# Fitting an antibody to a Niameybacter nucleotidyltransferase domain

The site on this nucleotidyltransferase domain-containing protein from Niameybacter is largely helical, with greasy side chains set among charged, mostly acidic ones. A binder has to cover the former without stranding the latter away from water. All structures and binding outcomes here are predicted by computation, not measured.

Target: MINLPQRFVKDIHSVIDILSTNIEHHLVEIILFGSCARGELKTGSDIDLLIITDKPIDTHEERGRIRDLVDLYNVDLVFYTQEVFEASTSLFVKNIKRDGISLWKEGKRCEAI

Starting antibody Fv: VH: EVQLVESGGGLVQPGGSLRLSCAASGFTFIKYLIHWVRQAPGKGLEWVGLIDPQHSVTIYDPKFQDRATISADNSKNTAYLQMNSLRAEDTAVYYCARLASDKSDYWGQGTLVTVSS VL: DIQMTQSPSSLSASVGDRVTITCRASRDIDDELNWYQQKPGKAPKVLIYYADDLAEGVPSRFSGSGSGTDYTLTISSLQPEDFATYYCLQYEDKPLTFGQGTKVEIK

Co-folded model of the target and the binder:
Amino acid sequence: MINLPQRFVKDIHSVIDILSTNIEHHLVEIILFGSCARGELKTGSDIDLLIITDKPIDTHEERGRIRDLVDLYNVDLVFYTQEVFEASTSLFVKNIKRDGISLWKEGKRCEAI
Amino acid sequence: EVQLVESGGGLVQPGGSLRLSCAASGFTFIKYLIHWVRQAPGKGLEWVGLIDPQHSVTIYDPKFQDRATISADNSKNTAYLQMNSLRAEDTAVYYCARLASDKSDYWGQGTLVTVSS
Amino acid sequence: DIQMTQSPSSLSASVGDRVTITCRASRDIDDELNWYQQKPGKAPKVLIYYADDLAEGVPSRFSGSGSGTDYTLTISSLQPEDFATYYCLQYEDKPLTFGQGTKVEIK
């Protein structure tokens, strides 16, 4: 369980609701990464979320709608398919596998926050 | 068959208040932002604000922030715009819209608000 | 607030003419711009979204271009039904802001 300001927790929960409502059928996992996951918060820090799906999210309507809704919350999204995330050797993915905190997995919100 | 239907316009005295309704159908209401846009007679379009109905989050153009309240009743698939302290320059057709950043958006036909003594 | 300066404010053209309308943003809006057509007594209709993507059902004579602060709507061959007022809208930042509009009249 990580200690985040209540504003960040509310924003994260709202974004999880948006993603669950709009792409739940393909949603595999939501992972908090970056400064929030490392406990290195400053006023004005963005919330960074990695969104893992079982296939690419490629309908223009779904991406546009999700972006418009999430834009209300100070959150940055990065999308990976499960296949790409599991196969990646990039430093970006290695850091997320090391420091990332799972917030939602397989239909369930995690109690990490 | 997405539809948005505004209602509640009419004649109001300066300093008065009015609540406009935006009844939505043909889509899952909580999945979309609902915007309010107005247009004074013979003038251009002016954004008033928006609501995320799922979370009741609202954002306003600052010039309306102290006089406007946007809300939603999700059980009725309806958004509202409450305007207070009305002035002559608030005379306009008021639209609600489902603005999208892709493919298409949907607008109601508008409802006229006239502020006159 | 991001100011959108649209030009010209009005124009007259003949059927078949190429027409261009421009919008300039007071700062970079990262292609987050739509173009709208509005006919008298009607609600606006989206023509172009995300600067250059044609909206569904919109004739291919309409196109959008530009980046950063400068954006253009082009009608390649003006038709009688294109008599209308055109607006740009930026949505990179709140409040959302429209251009002042361009009235297109057909000779």
């Amino acid at each position: 369980m990580i200690n985040l300001p209540q504003r960040f927790v509310k924003d994260i929960h709202s974004v999880i609701d948006i993603l669950s409502t709009n792409i739940e059928h393909h949603l595999v996992e939501i992972i908090l990464f970056g400064s929030c996951a490392r406990g290195e918060l400053k006023t004005g820090s963005d919330i960074d979320l990695l969104i893992i799906t079982d296939k690419p999210i490629d309908t223009h309507e779904e991406r546009g709608r999700i972006r418009d809704l999430v834009d209300l919350y100070n959150v940055d999204l990065v999308f990976y398919t499960q296949e790409v995330f599991e196969a990646s050797t990039s430093l970006f993915v290695k850091n997320i596998k090391r420091d990332g905190i799972s917030l939602w997995k397989e239909g369930k919100r995690c109690e990490a926050i | 068959e997405v539809q948005l239907v505004e209602s509640g316009g009419g004649l109001v005295q300066p300093g008065g208040s009015l609540r406009l309704s935006c009844a939505a159908s043909g889509f899952t209401f909580i999945k979309y932002l609902i915007h309010w846009v107005r247009q004074a007679p013979g003038k251009g379009l002016e954004w008033v604000g928006l609501i995320d109905p799922q979370h009741s989050v609202t954002i306003y153009d600052p010039k309306f922030q102290d006089r406007a309240t946007i809300s939603a009743d999700n059980s009725k698939n309806t958004a509202y715009l409450q305007m207070n302290s009305l002035r002559a320059e608030d005379t306009a057709v008021y639209y609600c819209a489902r603005l999208a950043s892709d493919k298409s958006d949907y607008w109601g036909q508008g409802t006229l608000v006239t502020v006159s003594s | 607030d991001i100011q959108m300066t649209q030009s010209p404010s009005s124009l007259s053209a003949s059927v078949g003419d190429r027409v261009t309308i421009t919008c300039r943003a007071s700062r970079d809006i990262d292609d987050e711009l739509n173009w709208y057509q509005q006919k008298p007594g009607k609600a606006p209709k989206v023509l172009i979204y995300y600067a250059d993507d044609l909206a569904e059902g919109v004739p291919s004579r309409f196109s959008g271009s530009g980046s950063g602060t400068d954006y253009t709507l082009t009608i390649s061959s003006l038709q009688p039904e294109d008599f209308a007022t055109y607006y740009c809208l930026q949505y990179e930042d709140k409040p959302l802001t429209f251009g002042q509009g361009t009235k297109v009249e057909i000779k």

Numbering is sequential along each chain. Binder residues are marked VH or VL, and unmarked residues are the target's. Each round is compared with the parent, the best design so far.

At the start, VH L33 lies against D68, L69 and L72. CDR-H2 reaches from S14, D17 and I18 to L72 and Y73, while VH S101 hydrogen-bonds to G64, R67 and D68.

## Round 1: VH S101H

In the VH S101H variant, predicted binding is about as strong as in the parent. Histidine rests against G64 and D68 and keeps a hydrogen bond to D68, but loses serine's bonds to G64 and R67. Added packing may offset that loss. The parent stays.

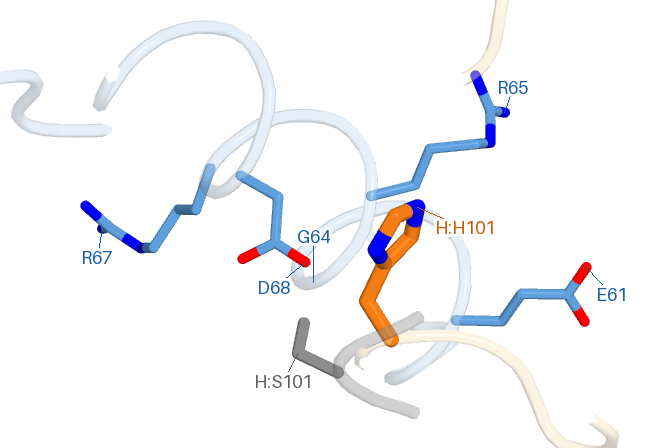
VH S101H near G64, R67 and D68, with the old side chain gray, the new one orange and target residues blue. Dashes in these pictures mark polar contacts in a single prediction; some don't hold up in repeat predictions, and the text doesn't count them.

## Round 2: VH V57K

Carrying VH V57K, the binder is predicted to attach more firmly. Valine touches only Y73, whereas lysine's longer hydrocarbon stem covers L72 too. Its charge may also suit this acidic surface, though no salt bridge appears. VH D52 loses contact with L72, and VH H55 its hydrogen bond to Y73. This becomes the parent.

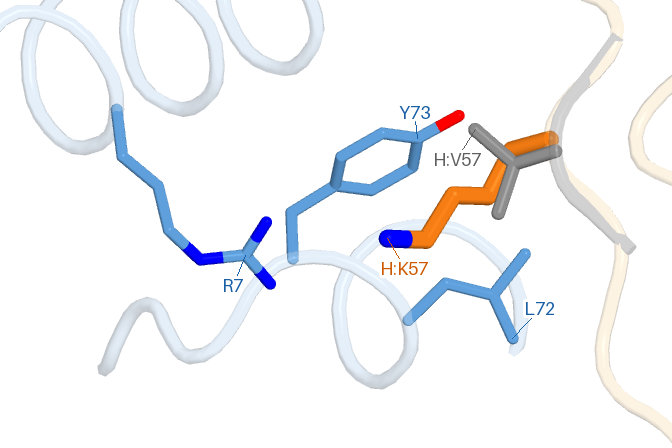
VH V57K beside L72 and Y73.

## Round 3: VH L33F

The VH L33F form is expected to grip far less tightly and is dropped. Leucine nestles against D68, L69 and L72, but with phenylalanine the binder cannot be placed reliably. The rigid ring is probably too bulky here.

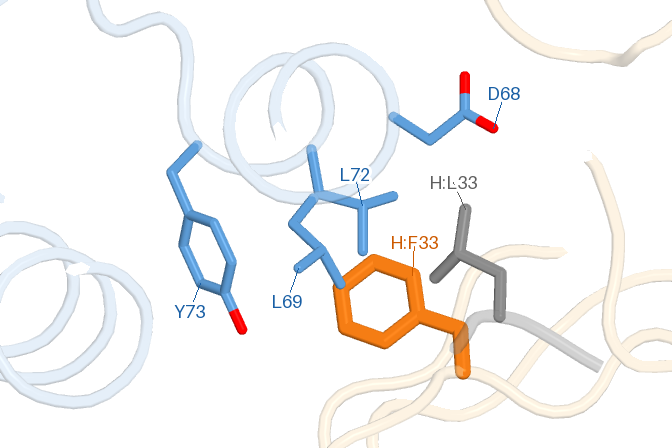
VH L33F with D68, L69, L72 and Y73.

## Round 4: VH L33N

Predicted engagement by the VH L33N variant falls sharply, and the parent stays. Again no dependable complex emerges. Asparagine is close to leucine in size but polar, suggesting that the L69 and L72 patch needs nonpolar character as well as fit.

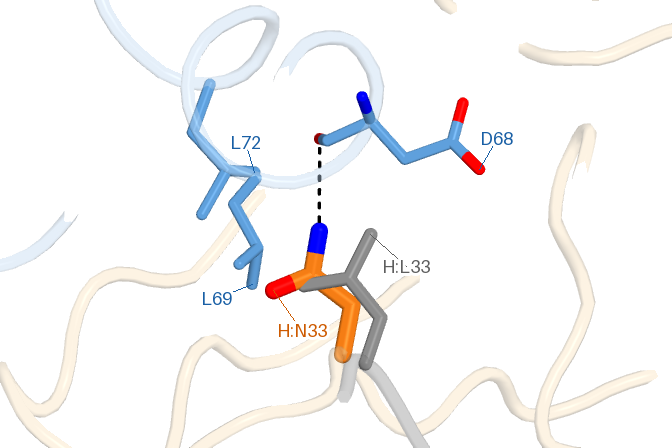
VH L33N with D68, L69 and L72.

## Round 5: VL D53H

In the VL D53H variant, modelled binding roughly matches the parent's. Aspartate only grazes H60 and histidine makes no lasting contact, so little seems at stake in this CDR-L2 position. The substitution is not kept.

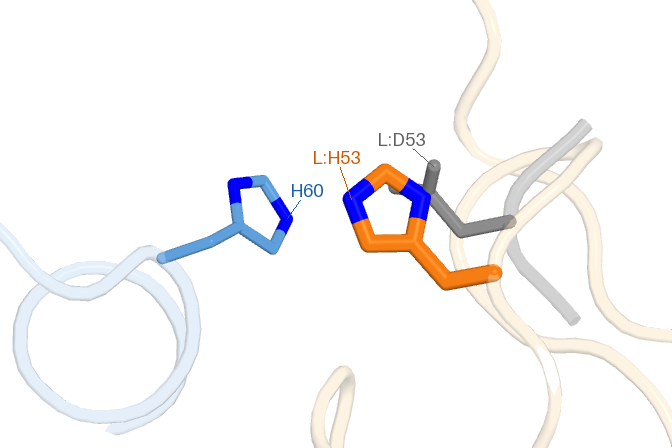
VL D53H near H60.

## Round 6: VH Y32N + VH L33F + VL Y49Q

Carrying these three substitutions, the binder is predicted to attach far less firmly, and the parent stays. In the parent, VH Y32 leans on R65 and framework residue VL Y49 has no stable contact. The variant has no trustworthy binding geometry. VH L33F does this alone, so the other two cannot be judged.

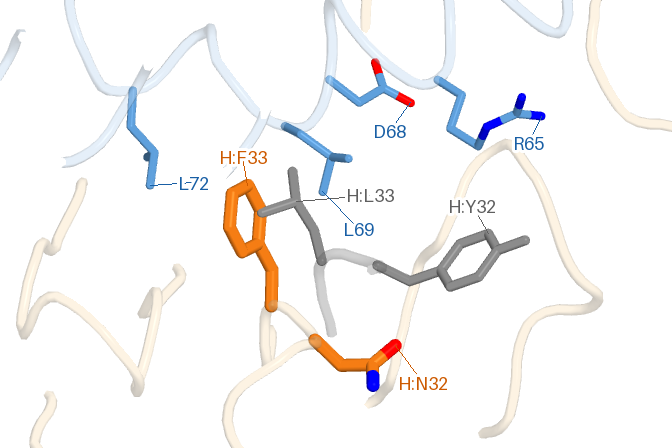
VH L33F + VH Y32N with R65, D68, L69 and L72.

## Round 7: VH D52S

The VH D52S form is predicted to grip more tightly and becomes the parent. Aspartate's hydrogen bond to Y73 goes, and serine merely brushes L69 and L72. VH L33 loses L72, but VH I30 now meets T21, VH Q54 meets I18 and VH D102 meets R65. Removing a charge beside the leucines plausibly lets the loops settle better.

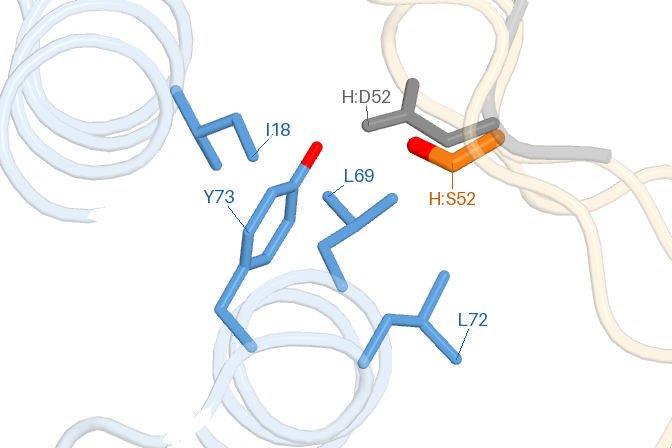
VH D52S among I18, L69, L72 and Y73.

## Round 8: VH S101H

Predicted engagement by the VH S101H variant is essentially unchanged, so this parent also stays. Histidine preserves serine's hydrogen bond to D68 and adds packing against G64 and D68. VH D102 lets go of R65 and VH K103 stops packing against E61, perhaps cancelling the gain.

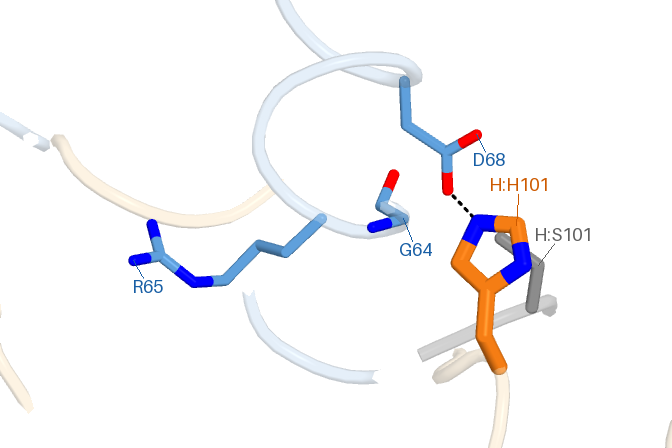
VH S101H with G64, R65 and D68.

## Round 9: VH I30T + VH H55M + VH S101Y

In this variant, predicted binding is far weaker than in the parent, which stays. VH T30 gives up T21. VH M55 touches S14 and I18, and VH Y101 touches D68, but the hydrogen bonds to D17 and D68 are gone. VH K31 also loses T21, its E24 salt bridge and its backbone bond to R65, now only resting against that arginine. Lost polar anchors are a likely cause, though no single substitution can be blamed.

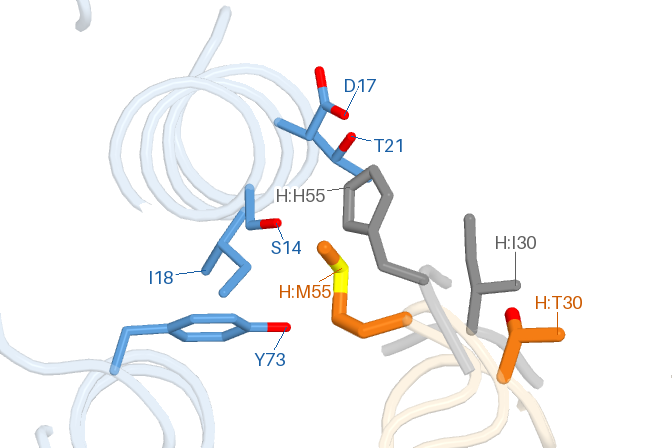
VH H55M + VH I30T with S14, D17, I18 and T21.

## Round 10: VL Y50E

Carrying VL Y50E, the binder is expected to attach about as firmly, and the parent stays. Tyrosine has no consistent contact and glutamate just skims H60. VH I30 loses T21 and VH K31 its salt bridge to E24, so neither contact looks indispensable.

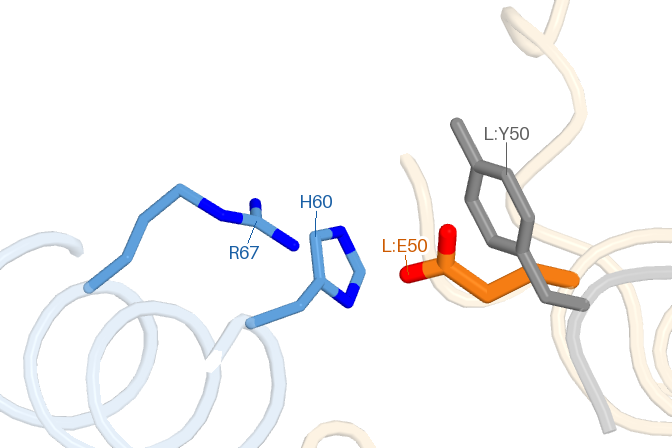
VL Y50E near H60 and R67.

## Round 11: VH L33R

The VH L33R form is predicted to grip far less tightly and is discarded. Leucine's packing against D68 and L69 gives way to an uncertain docking. Although D68 and D71 offer opposite charges, arginine is probably too long and polar for this spot.

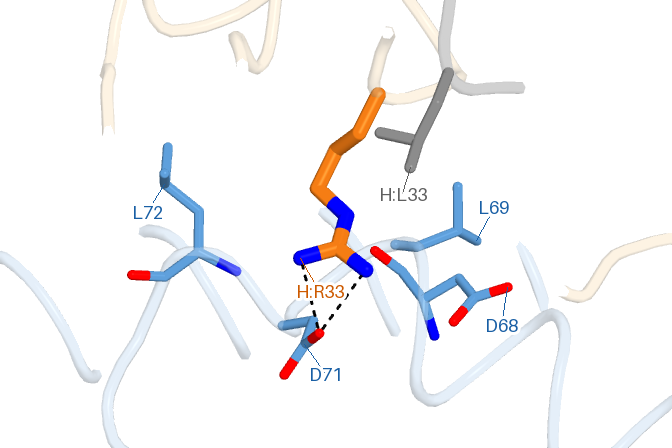
VH L33R with D68, L69, D71 and L72.

## Round 12: VH I30N + VH I59Y + VH K103Y

Predicted engagement by this variant wanes, and the parent stays. VH N30 and VH K31 both leave T21, and VH Y59 loses isoleucine's faint touch on L72. VH Y103 trades a salt bridge with E61 for packing against H60. New contacts from VH Q54 to D17 and VL K94 to L72 apparently do not compensate. The three effects cannot be separated.

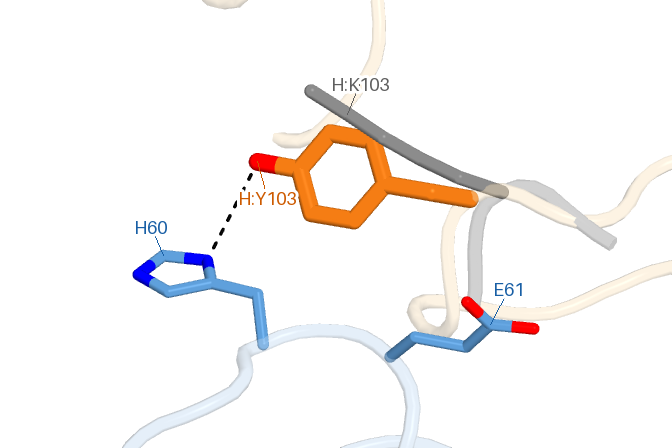
VH K103Y beside H60 and E61.

## Round 13: VH S52N

In the VH S52N variant, modelled binding is about as strong as in the parent, which stays. Asparagine adds glancing contacts with I18 and Y73, while VH H55 swaps packing on D17 for a hydrogen bond to Y73. Since asparagine resembles an uncharged aspartate, this supports charge as the earlier drawback.

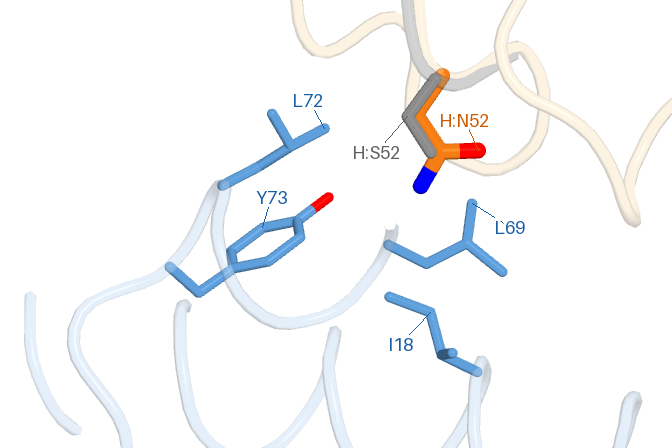
VH S52N among I18, L69, L72 and Y73.

## Round 14: VH K57Y

Carrying VH K57Y, the binder is predicted to attach less firmly, so lysine stays. Tyrosine still covers L72 and Y73 and even adds a hydrogen bond to the L72 backbone. The contacts do not explain the decline. Lysine's charge or flexibility may matter.

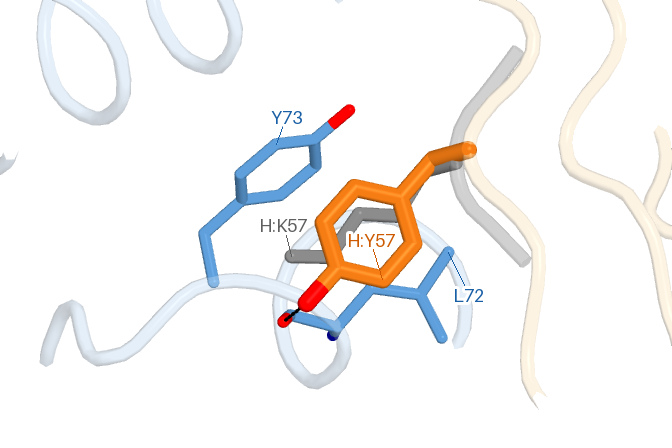
VH K57Y beside L72 and Y73.

## Round 15: VH K31E + VH S52D + VH H55Q

This form is expected to grip less tightly and is dropped. VH E31 keeps the backbone bond to R65 but loses T21 and the E24 salt bridge. VH D52 bonds to Y73 again, and VH Q55 bonds to S14 instead of D17. VH I30 and VH Q54 lose T21 and I18, respectively. The decline is consistent with undoing round 7, but all three substitutions may contribute.

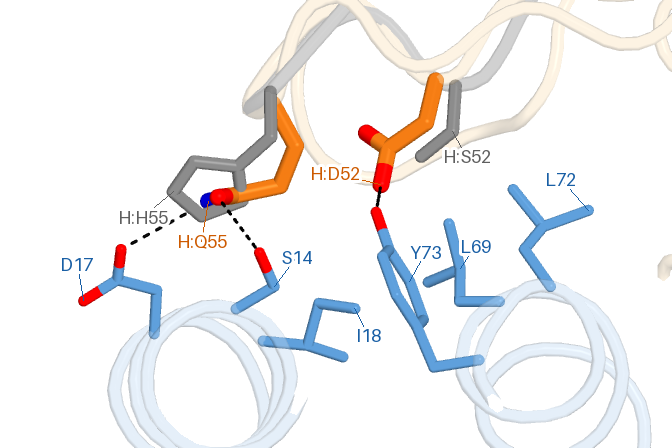
VH H55Q + VH S52D with S14, D17, L72 and Y73.

## Round 16: VH S101H + VH D105Y + VL P95Q

Predicted engagement by this variant strengthens, and it becomes the parent. VH H101 lies against G64 and D68, adding a backbone hydrogen bond to D68. Neither VH position 105 nor VL position 95 holds a steady contact before or after, yet VH I59 and VL K94 now press on L72. VH S101H alone makes little difference, so the gain seems to need one or both of the others, perhaps through loop shape.

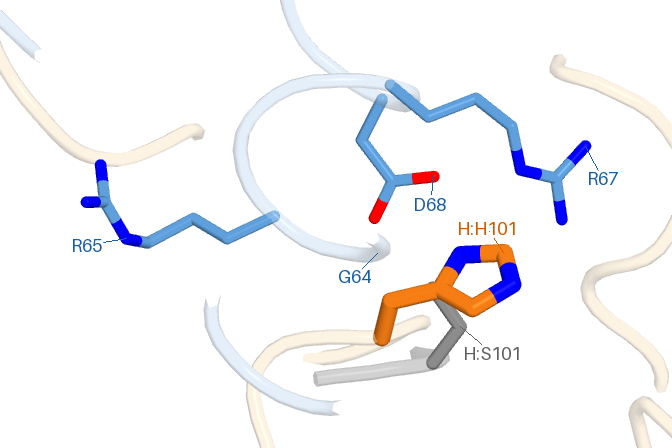
VH S101H with G64, R65, R67 and D68.

## Round 17: VH L33Y

In the VH L33Y variant, predicted binding is far weaker than in the parent, which stays. The complex becomes too uncertain to assign contacts. As with phenylalanine, a ring probably cannot fit where leucine meets D68 and L69.

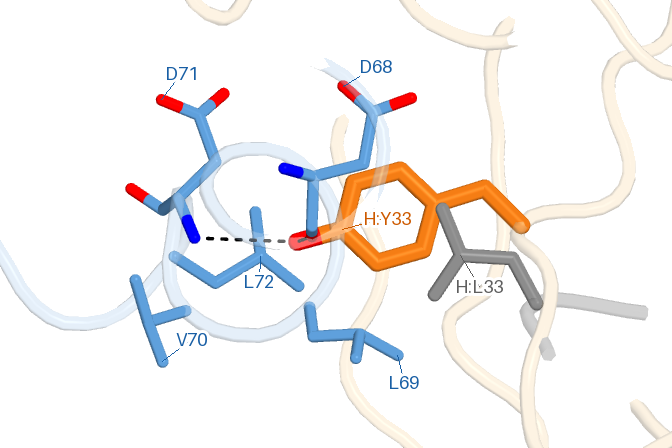
VH L33Y with D68, L69, D71 and L72.

## Round 18: VH H55W

Carrying VH H55W, the binder is predicted to attach far less firmly, and the parent stays. Tryptophan touches D17, I18 and L69 but loses S14 and the hydrogen bond to D17. VH I30 and VH K31 leave T21, and VH K31 exchanges its E24 salt bridge for proximity to the like-charged R65. The larger ring seems to displace CDR-H1.

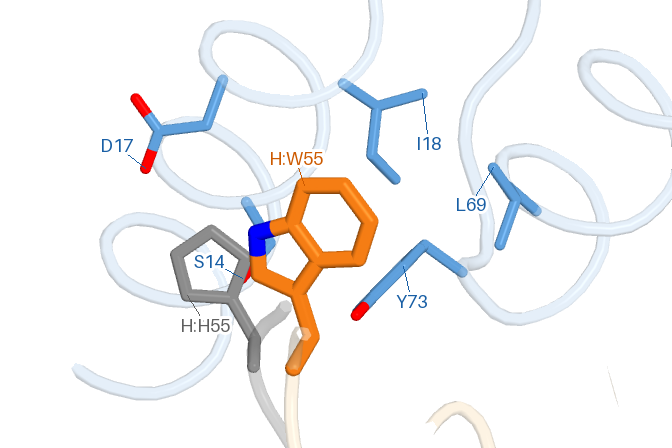
VH H55W among S14, D17, I18 and L69.

## What this target wants

The best design is the round 16 variant, VH D52S + VH V57K + VH S101H + VH D105Y + VL P95Q. Its modelled interface is confident, and its predicted binding is far stronger than at the start.

Final sequence: VH: EVQLVESGGGLVQPGGSLRLSCAASGFTFIKYLIHWVRQAPGKGLEWVGLISPQHSKTIYDPKFQDRATISADNSKNTAYLQMNSLRAEDTAVYYCARLAHDKSYYWGQGTLVTVSS VL: DIQMTQSPSSLSASVGDRVTITCRASRDIDDELNWYQQKPGKAPKVLIYYADDLAEGVPSRFSGSGSGTDYTLTISSLQPEDFATYYCLQYEDKQLTFGQGTKVEIK

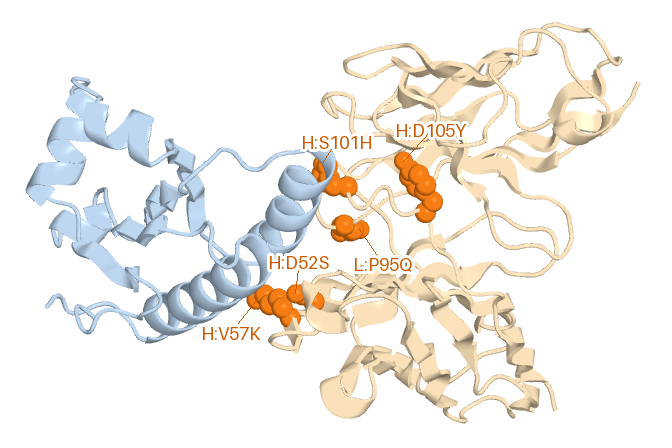
The whole final complex, with the target pale blue, the binder pale orange and the changed side chains as orange spheres.

The predictions favor leucine at VH 33 against D68 and L69, with VH L50, VH K57, VH I59 and VL K94 gathered around L72. VH 52 does best small and neutral, and VH 57 prefers lysine to valine or tyrosine. They also favor histidine at VH 55, bonded to D17, and serine or histidine at VH 101, bonded to D68. Lysines at VH 31 and VH 103 suit E24 and E61, though neither is tested alone.

The changes to avoid are aromatic or polar residues at VH 33, a negative charge at VH 52 and tryptophan at VH 55. An extra hydrogen bond does not by itself ensure better predicted binding.